# Shaping an antibody interface against nitrogen regulatory protein P-II

The site on nitrogen regulatory protein P-II considered here offers little hydrophobic surface to bury. Its helical portion carries charges of both signs, and its loops are rich in glycine and polar residues. A binder must displace water from these groups and repay the cost with well-placed interactions.

Target sequence: MKKLEIVVKPEKLEDLKMILDECKASGLMITNIMGYGNQKGFRQLYRGAEYQVNLLPKVKVESVVDDEAAVQIIDKVVDRINTGNYGDGKIFVYDVEDAVRIRTGERGAEAL

Starting antibody Fv: VH: EVQLVESGGGLVQPGKSLKLSCEASGFTFSKNFMHWVRQAPGRGLESVAYISRNGGKIKYADAVKGRFTVSRDNAKNLLFLQMNILKSEDTAMYYCARQLEMIFYWGQGTMVTVSS VL: DIQMTQSPSSLPASLGDRVTINCQASQDFGDNLNWYQQKPGKAPKLLIYYVDDLEDGVPSRFSGSGSGRDSSFTISSLESEDIGSYYCQQDDDGKLTFGPGTKLEIK

Predicted starting complex, target first:
Amino acid sequence: MKKLEIVVKPEKLEDLKMILDECKASGLMITNIMGYGNQKGFRQLYRGAEYQVNLLPKVKVESVVDDEAAVQIIDKVVDRINTGNYGDGKIFVYDVEDAVRIRTGERGAEAL
Amino acid sequence: EVQLVESGGGLVQPGKSLKLSCEASGFTFSKNFMHWVRQAPGRGLESVAYISRNGGKIKYADAVKGRFTVSRDNAKNLLFLQMNILKSEDTAMYYCARQLEMIFYWGQGTMVTVSS
Amino acid sequence: DIQMTQSPSSLPASLGDRVTINCQASQDFGDNLNWYQQKPGKAPKLLIYYVDDLEDGVPSRFSGSGSGRDSSFTISSLESEDIGSYYCQQDDDGKLTFGPGTKLEIK
């Protein structure tokens, strides 16, 4: 099992949700975050002085999926979300040792 | 050396079809986004079509939607533009362009003339 | 749809002049703005990418700047080889939008 942690621009969330649905991922966790990195950002005037803002809103989507679905999701995200620009996002991939459904005690893939 | 060679242009009557090809060499074609961009004589540049690395994402200019189809063959390093129901306003030089991040490389173009 | 404008549309200038071409977009371009030079009968040549980064082999007299919806392209000292048309370009999720172009002519 893999946990995918996918960070994208907010305007890409609907495209990302469509990819995850195509790959039959379930149990999405969505978090609004602020990203800081190598993006140039944008410039803002304050009292006539210009300064740079490079802390930008992003969306983090997390899902635990089987290994085959993880490969498919990664391939589709890299193909369809990527624009070639700074700030397209990142995918972090984690091994998941076990999952447990609290209601039933089911373990592993059956708990998903 | 990166090379993009367009072909398939020519003189064609309105309402007819034409298929353009772009042969790529000198880079890993399957890792690059590809574009068709056109320029009418004496006019500016206009994006026609975009295709992602594996074809999962495709975009068209409004003027060509439903008439043009972009496709790619990553095994043969080929980009295609199928142009159906051609109109006189489709007359232009058609460029193949490869995108690596935000850096674009252009072919020399193939001329399409749509005239009675 | 993104709309882009350029000013001026035609620019006669003298050798050694400082030349500035402006580009306006209907939508914030973020970091995604390029400048191209096109000689008659030739494919466009990328000069500036990511607003202000020079492409390899482009002379340092060329520069770009801007943010939000406004970008400027500057030639610090015009040379005879700089004749041609200049285009700004924005990327909207894979669909490219170009400015209408500025024809630079030497008097």

The prefixes H: and L: mark the antibody's heavy and light chains, each numbered sequentially, while target residues have no prefix. All structures and changes in binding described here are computed rather than measured.

In the starting model, CDR-H2 meets the helix around D79 and R80, and CDR-H3 lies along the adjoining loop at T83 and N85. The light chain reaches G84, N85 and Y86 and forms salt bridges with K12 and K40.

## 1. H:F33N

The mutation H:F33N greatly improves predicted binding. The CDR-H1 phenylalanine rests against N82 and T83, whereas asparagine only grazes N82. Elsewhere, H:K57 gains a hydrogen bond to the N82 backbone, and L:S67 loses contact with R43. Removing the bulky ring may let this polar loop settle against the heavy chain. The mutation is carried forward.

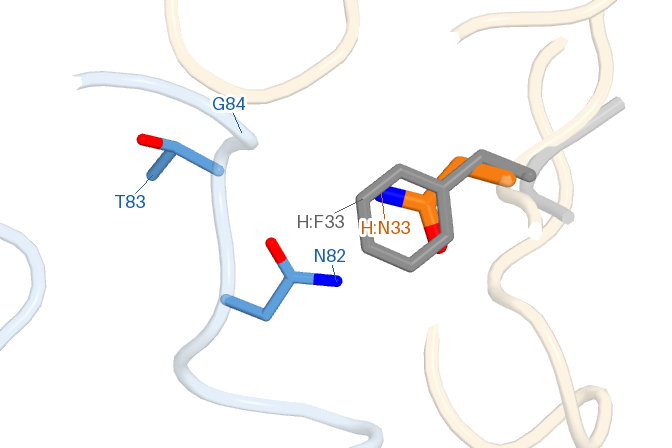
H:F33N beside N82, T83 and G84, with the old side chain in gray, the new one in orange and target residues in blue. These views use one predicted model apiece and draw its polar contacts as dashes; the text goes by what most predictions agree on, which may be fewer bonds.

## 2. H:N33L, H:R53K and H:E101D

Together, H:N33L, H:R53K and H:E101D come out behind in the prediction. Leucine lightly contacts N82, T83 and G84, and CDR-H3 position 101 still only brushes G84. In CDR-H2, lysine keeps the backbone hydrogen bond to D79 but lacks arginine's packing against V78 and D79. The bond from H:K57 to N82 also disappears. Either loss could matter, and design 1 remains the best design so far.

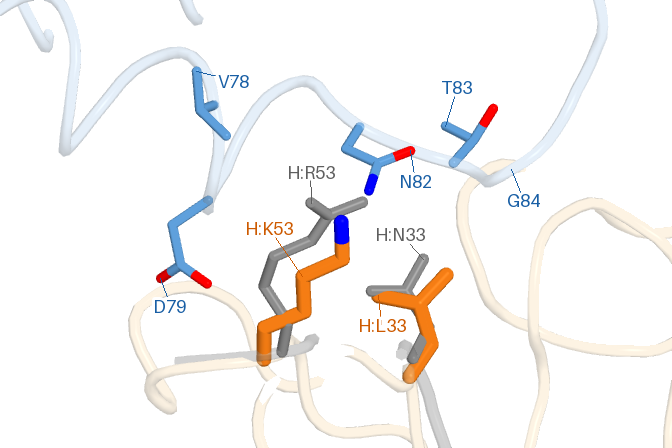
H:R53K and H:N33L with target residues V78, D79, N82, T83 and G84.

## 3. H:N54L, L:D31Y and L:N32S

With H:N54L, L:D31Y and L:N32S, the antibody is predicted to bind more tightly. Leucine preserves asparagine's contacts with D79. In CDR-L1, aspartate lies against K40, but tyrosine extends across K40, G41 and Y86 and hydrogen bonds to R43 and the G41 backbone. Serine replaces packing against N85 with a hydrogen bond, and L:Y50 gains one to the G84 backbone. A closer light-chain fit is a plausible cause, although no single mutation can be credited. All three are kept.

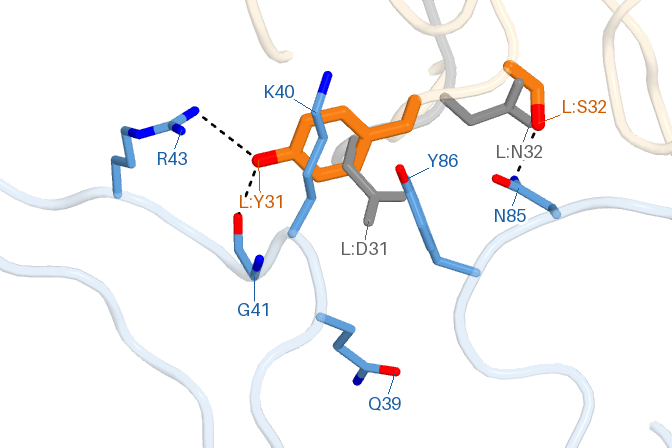
L:D31Y and L:N32S with target residues including K40, G41, R43, N85 and Y86.

## 4. H:G56N and L:Y50W

The pair H:G56N and L:Y50W is predicted to destabilize the complex severely. Beforehand, the glycine backbone bonds to D79, while the CDR-L2 tyrosine bonds to G84 and lies against N85 and Y86. The variant cannot be placed reliably on the target, so its contacts are unknown. Either larger side chain might crowd the interface. Neither is retained.

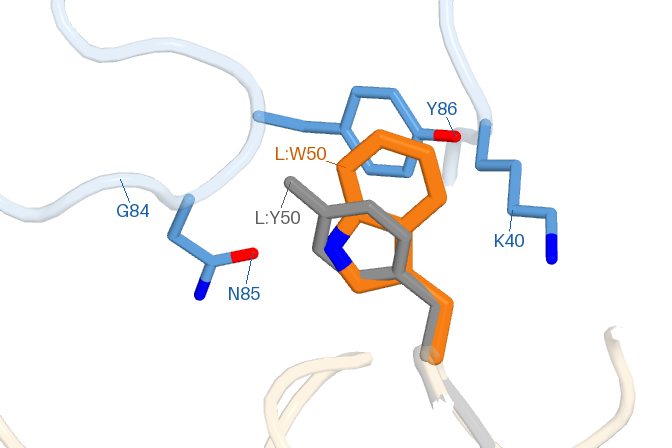
L:Y50W laid onto the earlier design's pose, with target residues K40, G84, N85 and Y86.

## 5. L:D93E

Predicted binding is essentially unchanged by L:D93E. This CDR-L3 residue keeps its salt bridge with K12 but gives up contact with T83, while H:M102 gains contact with G84. The flexible lysine can apparently pair with an acid of either length. Aspartate stays.

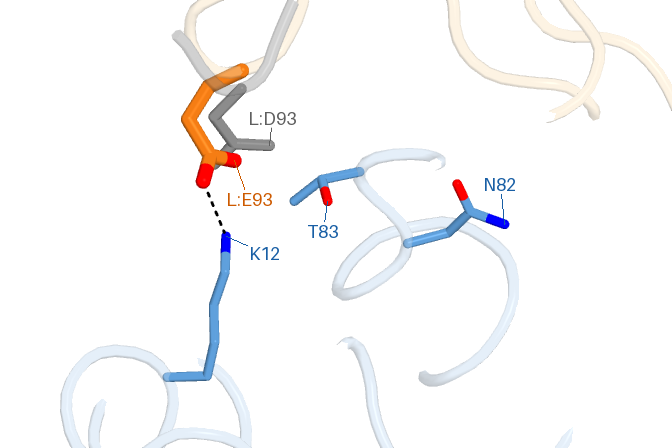
L:D93E with target residues K12, N82 and T83.

## 6. L:Y50D

The L:Y50D design is predicted to bind much more weakly. Aspartate preserves the backbone hydrogen bond to K40 and adds a bond to Y86, but loses the bond to G84 and the ring's packing against N85 and Y86. L:Y31 also parts from Y86. A short carboxylate probably covers this loop poorly and is costly to remove from water. Tyrosine is retained.

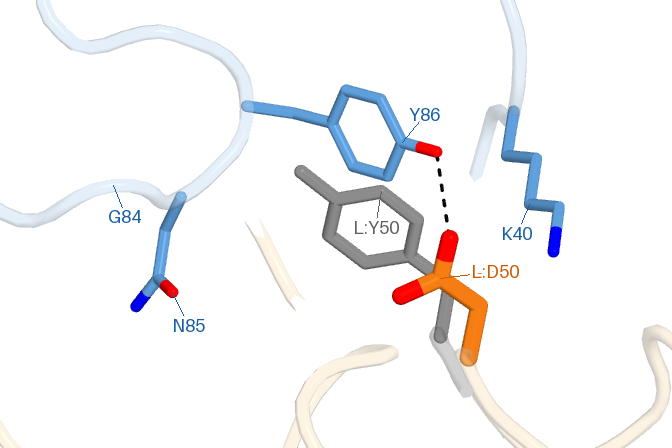
L:Y50D with target residues K40, G84, N85 and Y86.

## 7. H:K57Q

Predicted binding is sharply reduced by H:K57Q. The CDR-H2 lysine sits near the like charge of K12, yet it hydrogen bonds to the backbone at R80 and N82. Glutamine simply rests against R80. L:Y31 also loses its bond to G41, and new contacts, including a bond from H:N33 to N82, do not compensate. Lysine's bonds to the backbone seem to outweigh any repulsion, and design 3 remains the best design so far.

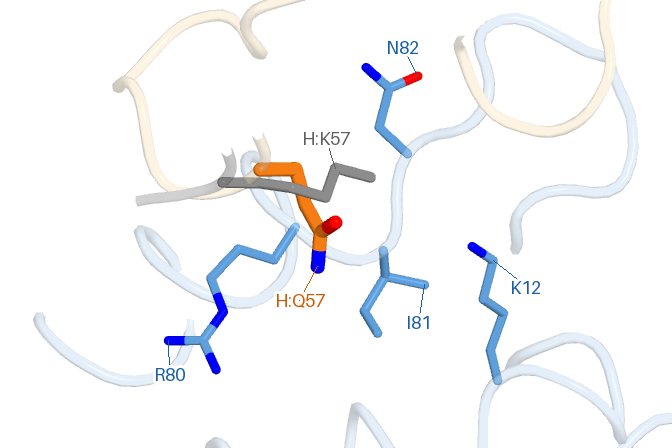
H:K57Q with target residues K12, R80, I81 and N82.

## 8. H:K57F and L:Y50F

Combining H:K57F with L:Y50F puts the design far behind in the prediction. No dependable binding geometry emerges. Chemically, phenylalanine lacks both lysine's amino group and tyrosine's hydroxyl, so lost hydrogen bonds to the target backbone are a reasonable but unconfirmed explanation. Both mutations are discarded.

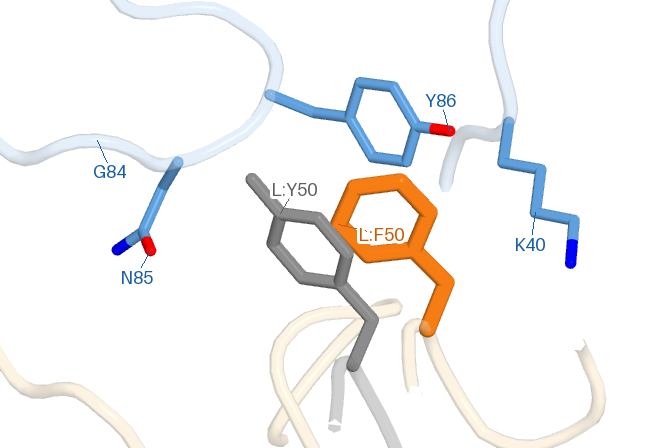
L:Y50F with target residues K40, G84, N85 and Y86.

## 9. L:Y31S

The mutation L:Y31S comes out about level in the prediction. Serine exchanges tyrosine's contacts with K40, G41, R43 and Y86 for a hydrogen bond to N85, and L:Y50 loses its backbone bond to K40. Either the new bond compensates, or the ring contributes less than its broad footprint suggests. The best design so far keeps tyrosine.

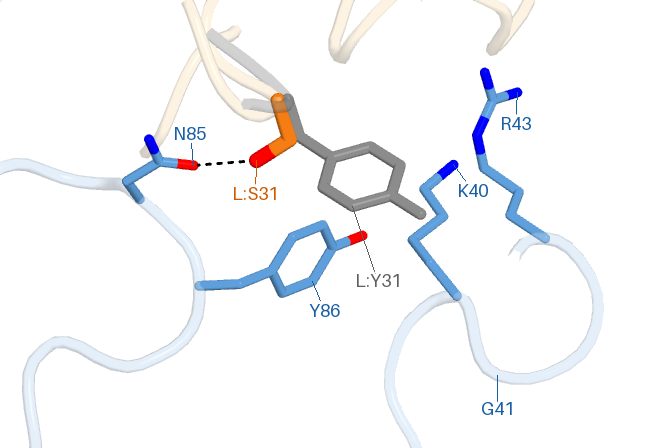
L:Y31S with target residues K40, G41, R43, N85 and Y86.

## 10. H:G55N and H:E101S

Introducing H:G55N and H:E101S greatly reduces predicted binding. The original glycine and glutamate make only glancing contact with D79 and G84, respectively, and the variant's placement is uncertain, so contacts do not explain the result. Glycine may permit a CDR-H2 turn that other residues strain, but its effect is not isolated. Neither mutation is kept.

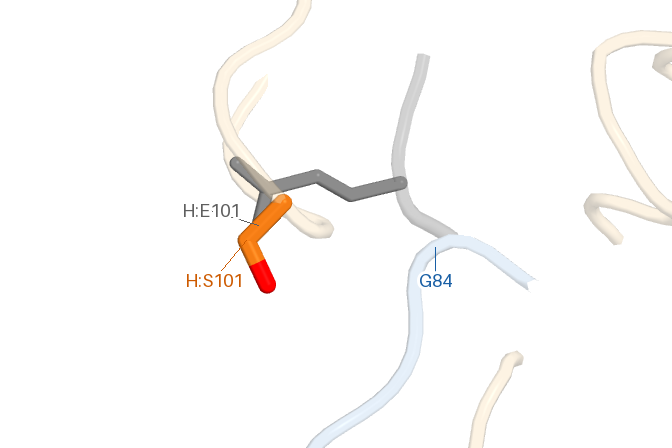
H:E101S with target residue G84.

## 11. L:E55A and L:D91N

The pair L:E55A and L:D91N is predicted to stabilize the complex. Position 55 in CDR-L2 has no persistent target contact before or after, and position 91 in CDR-L3 only skims T83. H:M102 gains contact with G84, but it also does so in design 5 without benefit. Contacts therefore explain little; removing negative charges that lack a target salt bridge may help. This becomes the best design so far.

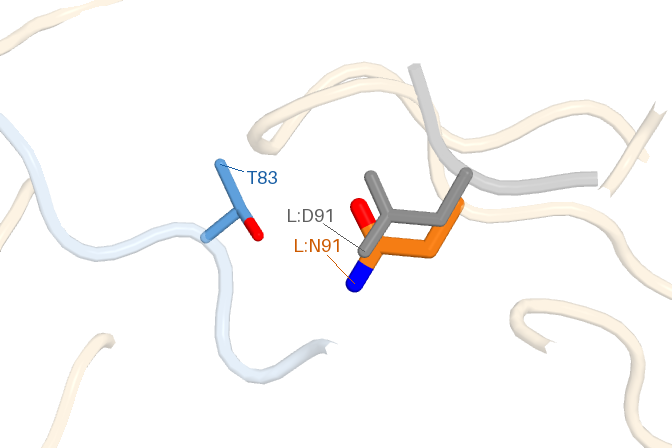
L:D91N with target residue T83.

## 12. H:L54I

With H:L54I, predicted binding stays about the same. Both isomers lie against D79 and hydrogen bond to it through their backbone. That bond needs no particular side chain, which may explain why moving the branch point matters little. Leucine stays.

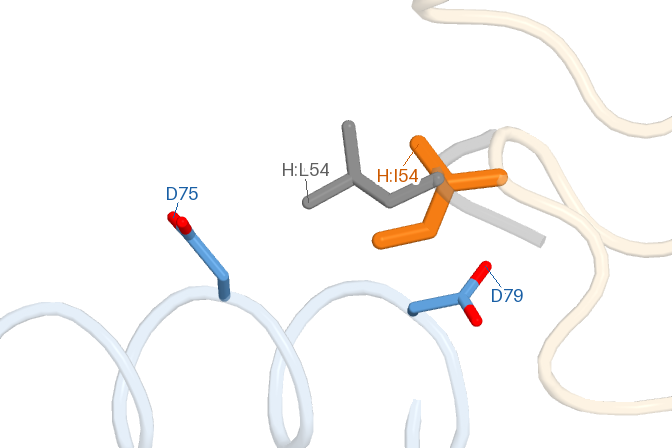
H:L54I with target residues D75 and D79.

## 13. H:R53K, H:Q99S and L:D52E

The design carrying H:R53K, H:Q99S and L:D52E is predicted to bind more weakly. Lysine again loses arginine's packing against V78 and D79. In CDR-H3, serine appears too short to reproduce glutamine's hydrogen bond to the T83 backbone. The CDR-L2 salt bridge with K40 survives, so the heavy-chain losses are the likelier causes. The set is dropped.

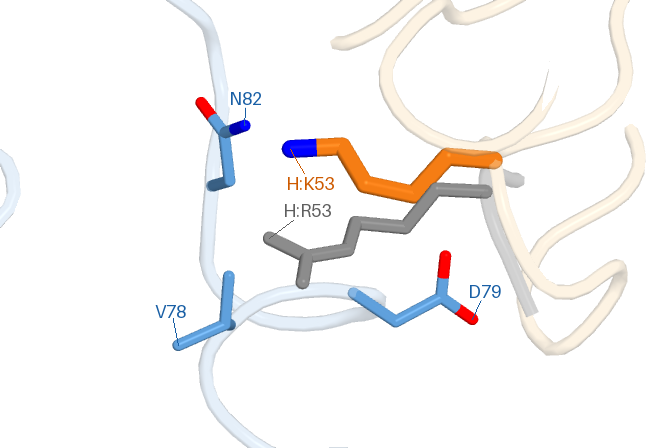
H:R53K with target residues V78, D79 and N82.

## 14. H:Y50W, L:Y31L and L:Y50V

Together, H:Y50W, L:Y31L and L:Y50V are predicted to destabilize the complex strongly. Leucine keeps contact with K40 but loses Y86. Valine touches K40 and Y86 but lacks tyrosine's contact with N85 and bond to G84. In CDR-H2, tryptophan only brushes N82, as tyrosine does, yet H:K57 loses its bonds to R80 and N82. New bonds from L:N91 to T83 and N85 apparently cannot offset these losses. Design 11 remains the best design so far.

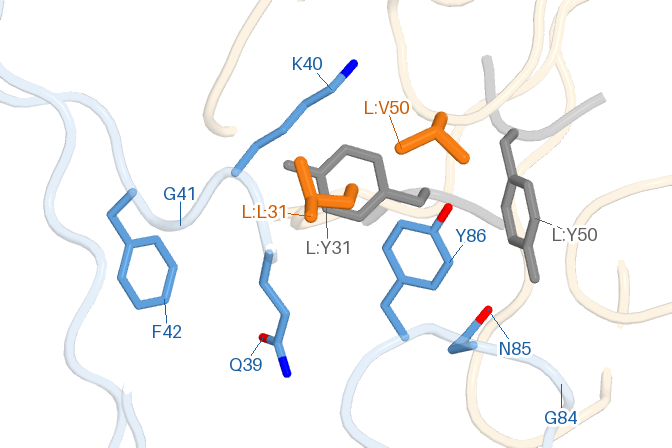
L:Y31L and L:Y50V with target residues including K40, G84, N85 and Y86.

## 15. H:S52T and H:L54Y

The combination of H:S52T and H:L54Y comes out behind in the prediction. Both CDR-H2 positions keep their packing and hydrogen bonds with D79. H:E101 gains contact with G84, but H:K57 loses its bond to N82. Added bulk may shift the loop enough to disturb this neighbor. The pair is not adopted.

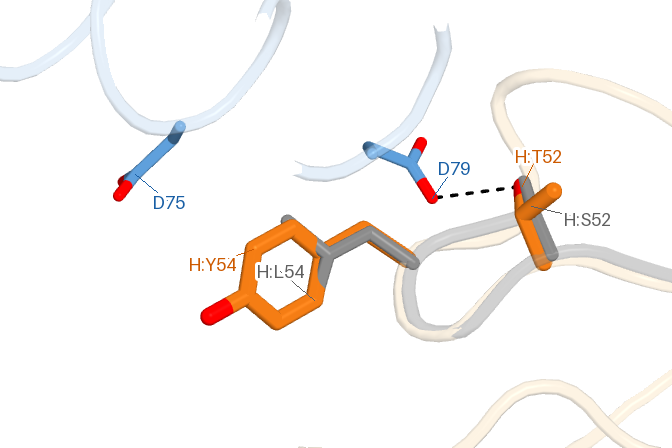
H:L54Y and H:S52T with target residues D75 and D79.

## 16. L:Y31D

The reversion L:Y31D reduces predicted binding. Aspartate still lies against K40 but no longer reaches Y86. Because serine is tolerated in design 9, loss of the ring is unlikely to be the whole explanation. Aspartate brings a charge that forms no salt bridge with K40, and it lacks serine's bond to N85. Tyrosine is kept.

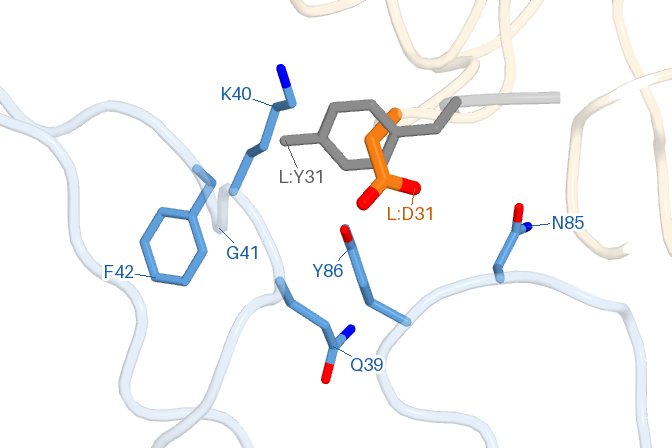
L:Y31D with target residues including K40, G41, N85 and Y86.

## 17. H:Y50W

With H:Y50W alone, the antibody is predicted to bind far more weakly. Either ring makes only slight contact with N82. As in design 14, however, H:K57 loses its bonds to R80 and N82 and H:M102 leaves G84, while L:N91 gains bonds to T83 and N85. The larger indole probably acts indirectly, by displacing its neighbors. The mutation is rejected.

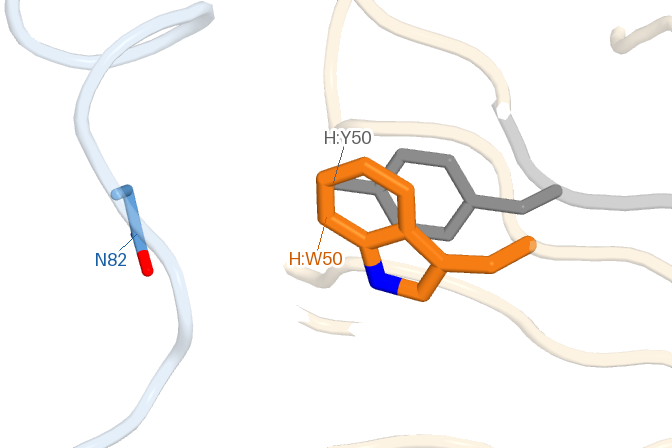
H:Y50W with target residue N82.

## 18. H:G55I, L:Y31H and L:Y50F

The set H:G55I, L:Y31H and L:Y50F comes out far behind in the prediction. The modelled complex is too uncertain to assign contacts. Isoleucine might strain the turn near D79, histidine alters the ring beside K40 and Y86, and phenylalanine has no hydroxyl to offer G84. These effects cannot be separated, and none of the mutations is carried forward.

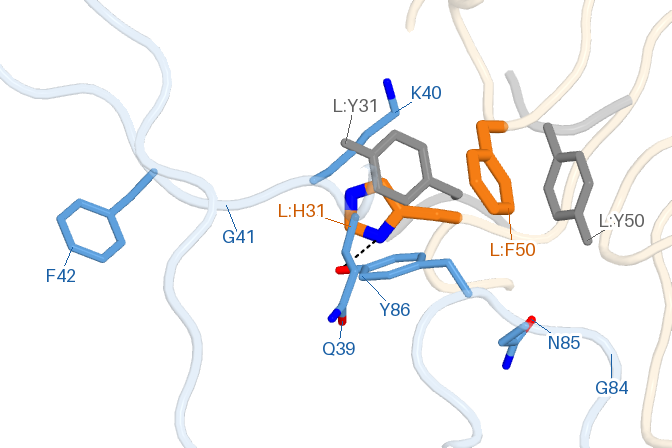
L:Y31H and L:Y50F with target residues including K40, G84, N85 and Y86.

## The resulting antibody

Design 11 is the best overall, combining H:F33N, H:N54L, L:D31Y, L:N32S, L:E55A and L:D91N. It is predicted to bind much more tightly than the starting antibody, with moderate confidence in the modelled interface.

Final sequence: VH: EVQLVESGGGLVQPGKSLKLSCEASGFTFSKNNMHWVRQAPGRGLESVAYISRLGGKIKYADAVKGRFTVSRDNAKNLLFLQMNILKSEDTAMYYCARQLEMIFYWGQGTMVTVSS VL: DIQMTQSPSSLPASLGDRVTINCQASQDFGYSLNWYQQKPGKAPKLLIYYVDDLADGVPSRFSGSGSGRDSSFTISSLESEDIGSYYCQQNDDGKLTFGPGTKLEIK

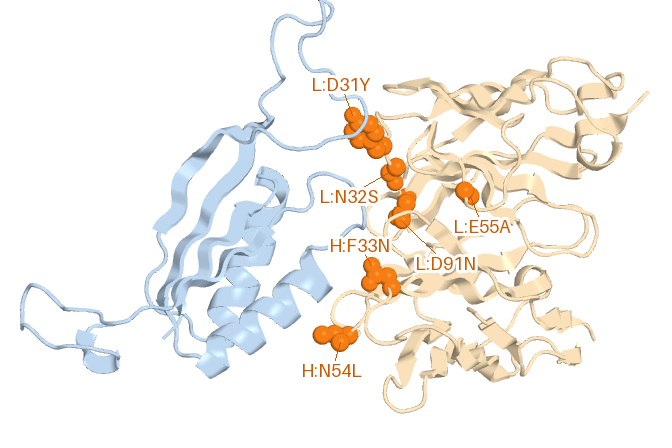
The whole final complex, with the target in pale blue, the antibody in pale orange and side chains that differ from the start as orange spheres.

## What this target asks of a binder

The predictions favor hydrogen bonds to the target backbone from R80 to G84. The clearest preferences are lysine at H:57, despite nearby K12, and tyrosine at L:50, which bonds to G84 while covering N85 and Y86. Glutamine at H:99 and arginine at H:53 also appear useful, though they are replaced only in combinations. H:S52 and the CDR-H2 backbone hold D79, while acids at L:52, L:53 and L:93 pair with K40 and K12.

Around this core, the predictions prefer asparagine to phenylalanine at H:33 and favor neutralizing L:55 and L:91 together. They accept leucine or isoleucine at H:54, tyrosine or serine at L:31, and either acid at L:93.

They disfavor aspartate at L:31 or L:50 and tryptophan at H:50. The glycines at H:55 and H:56 are prudent to keep, although the evidence comes from combined mutations with uncertain structures. Added bulk near H:K57 also calls for caution, since every design that loses this lysine's bond to N82 comes out behind in the prediction.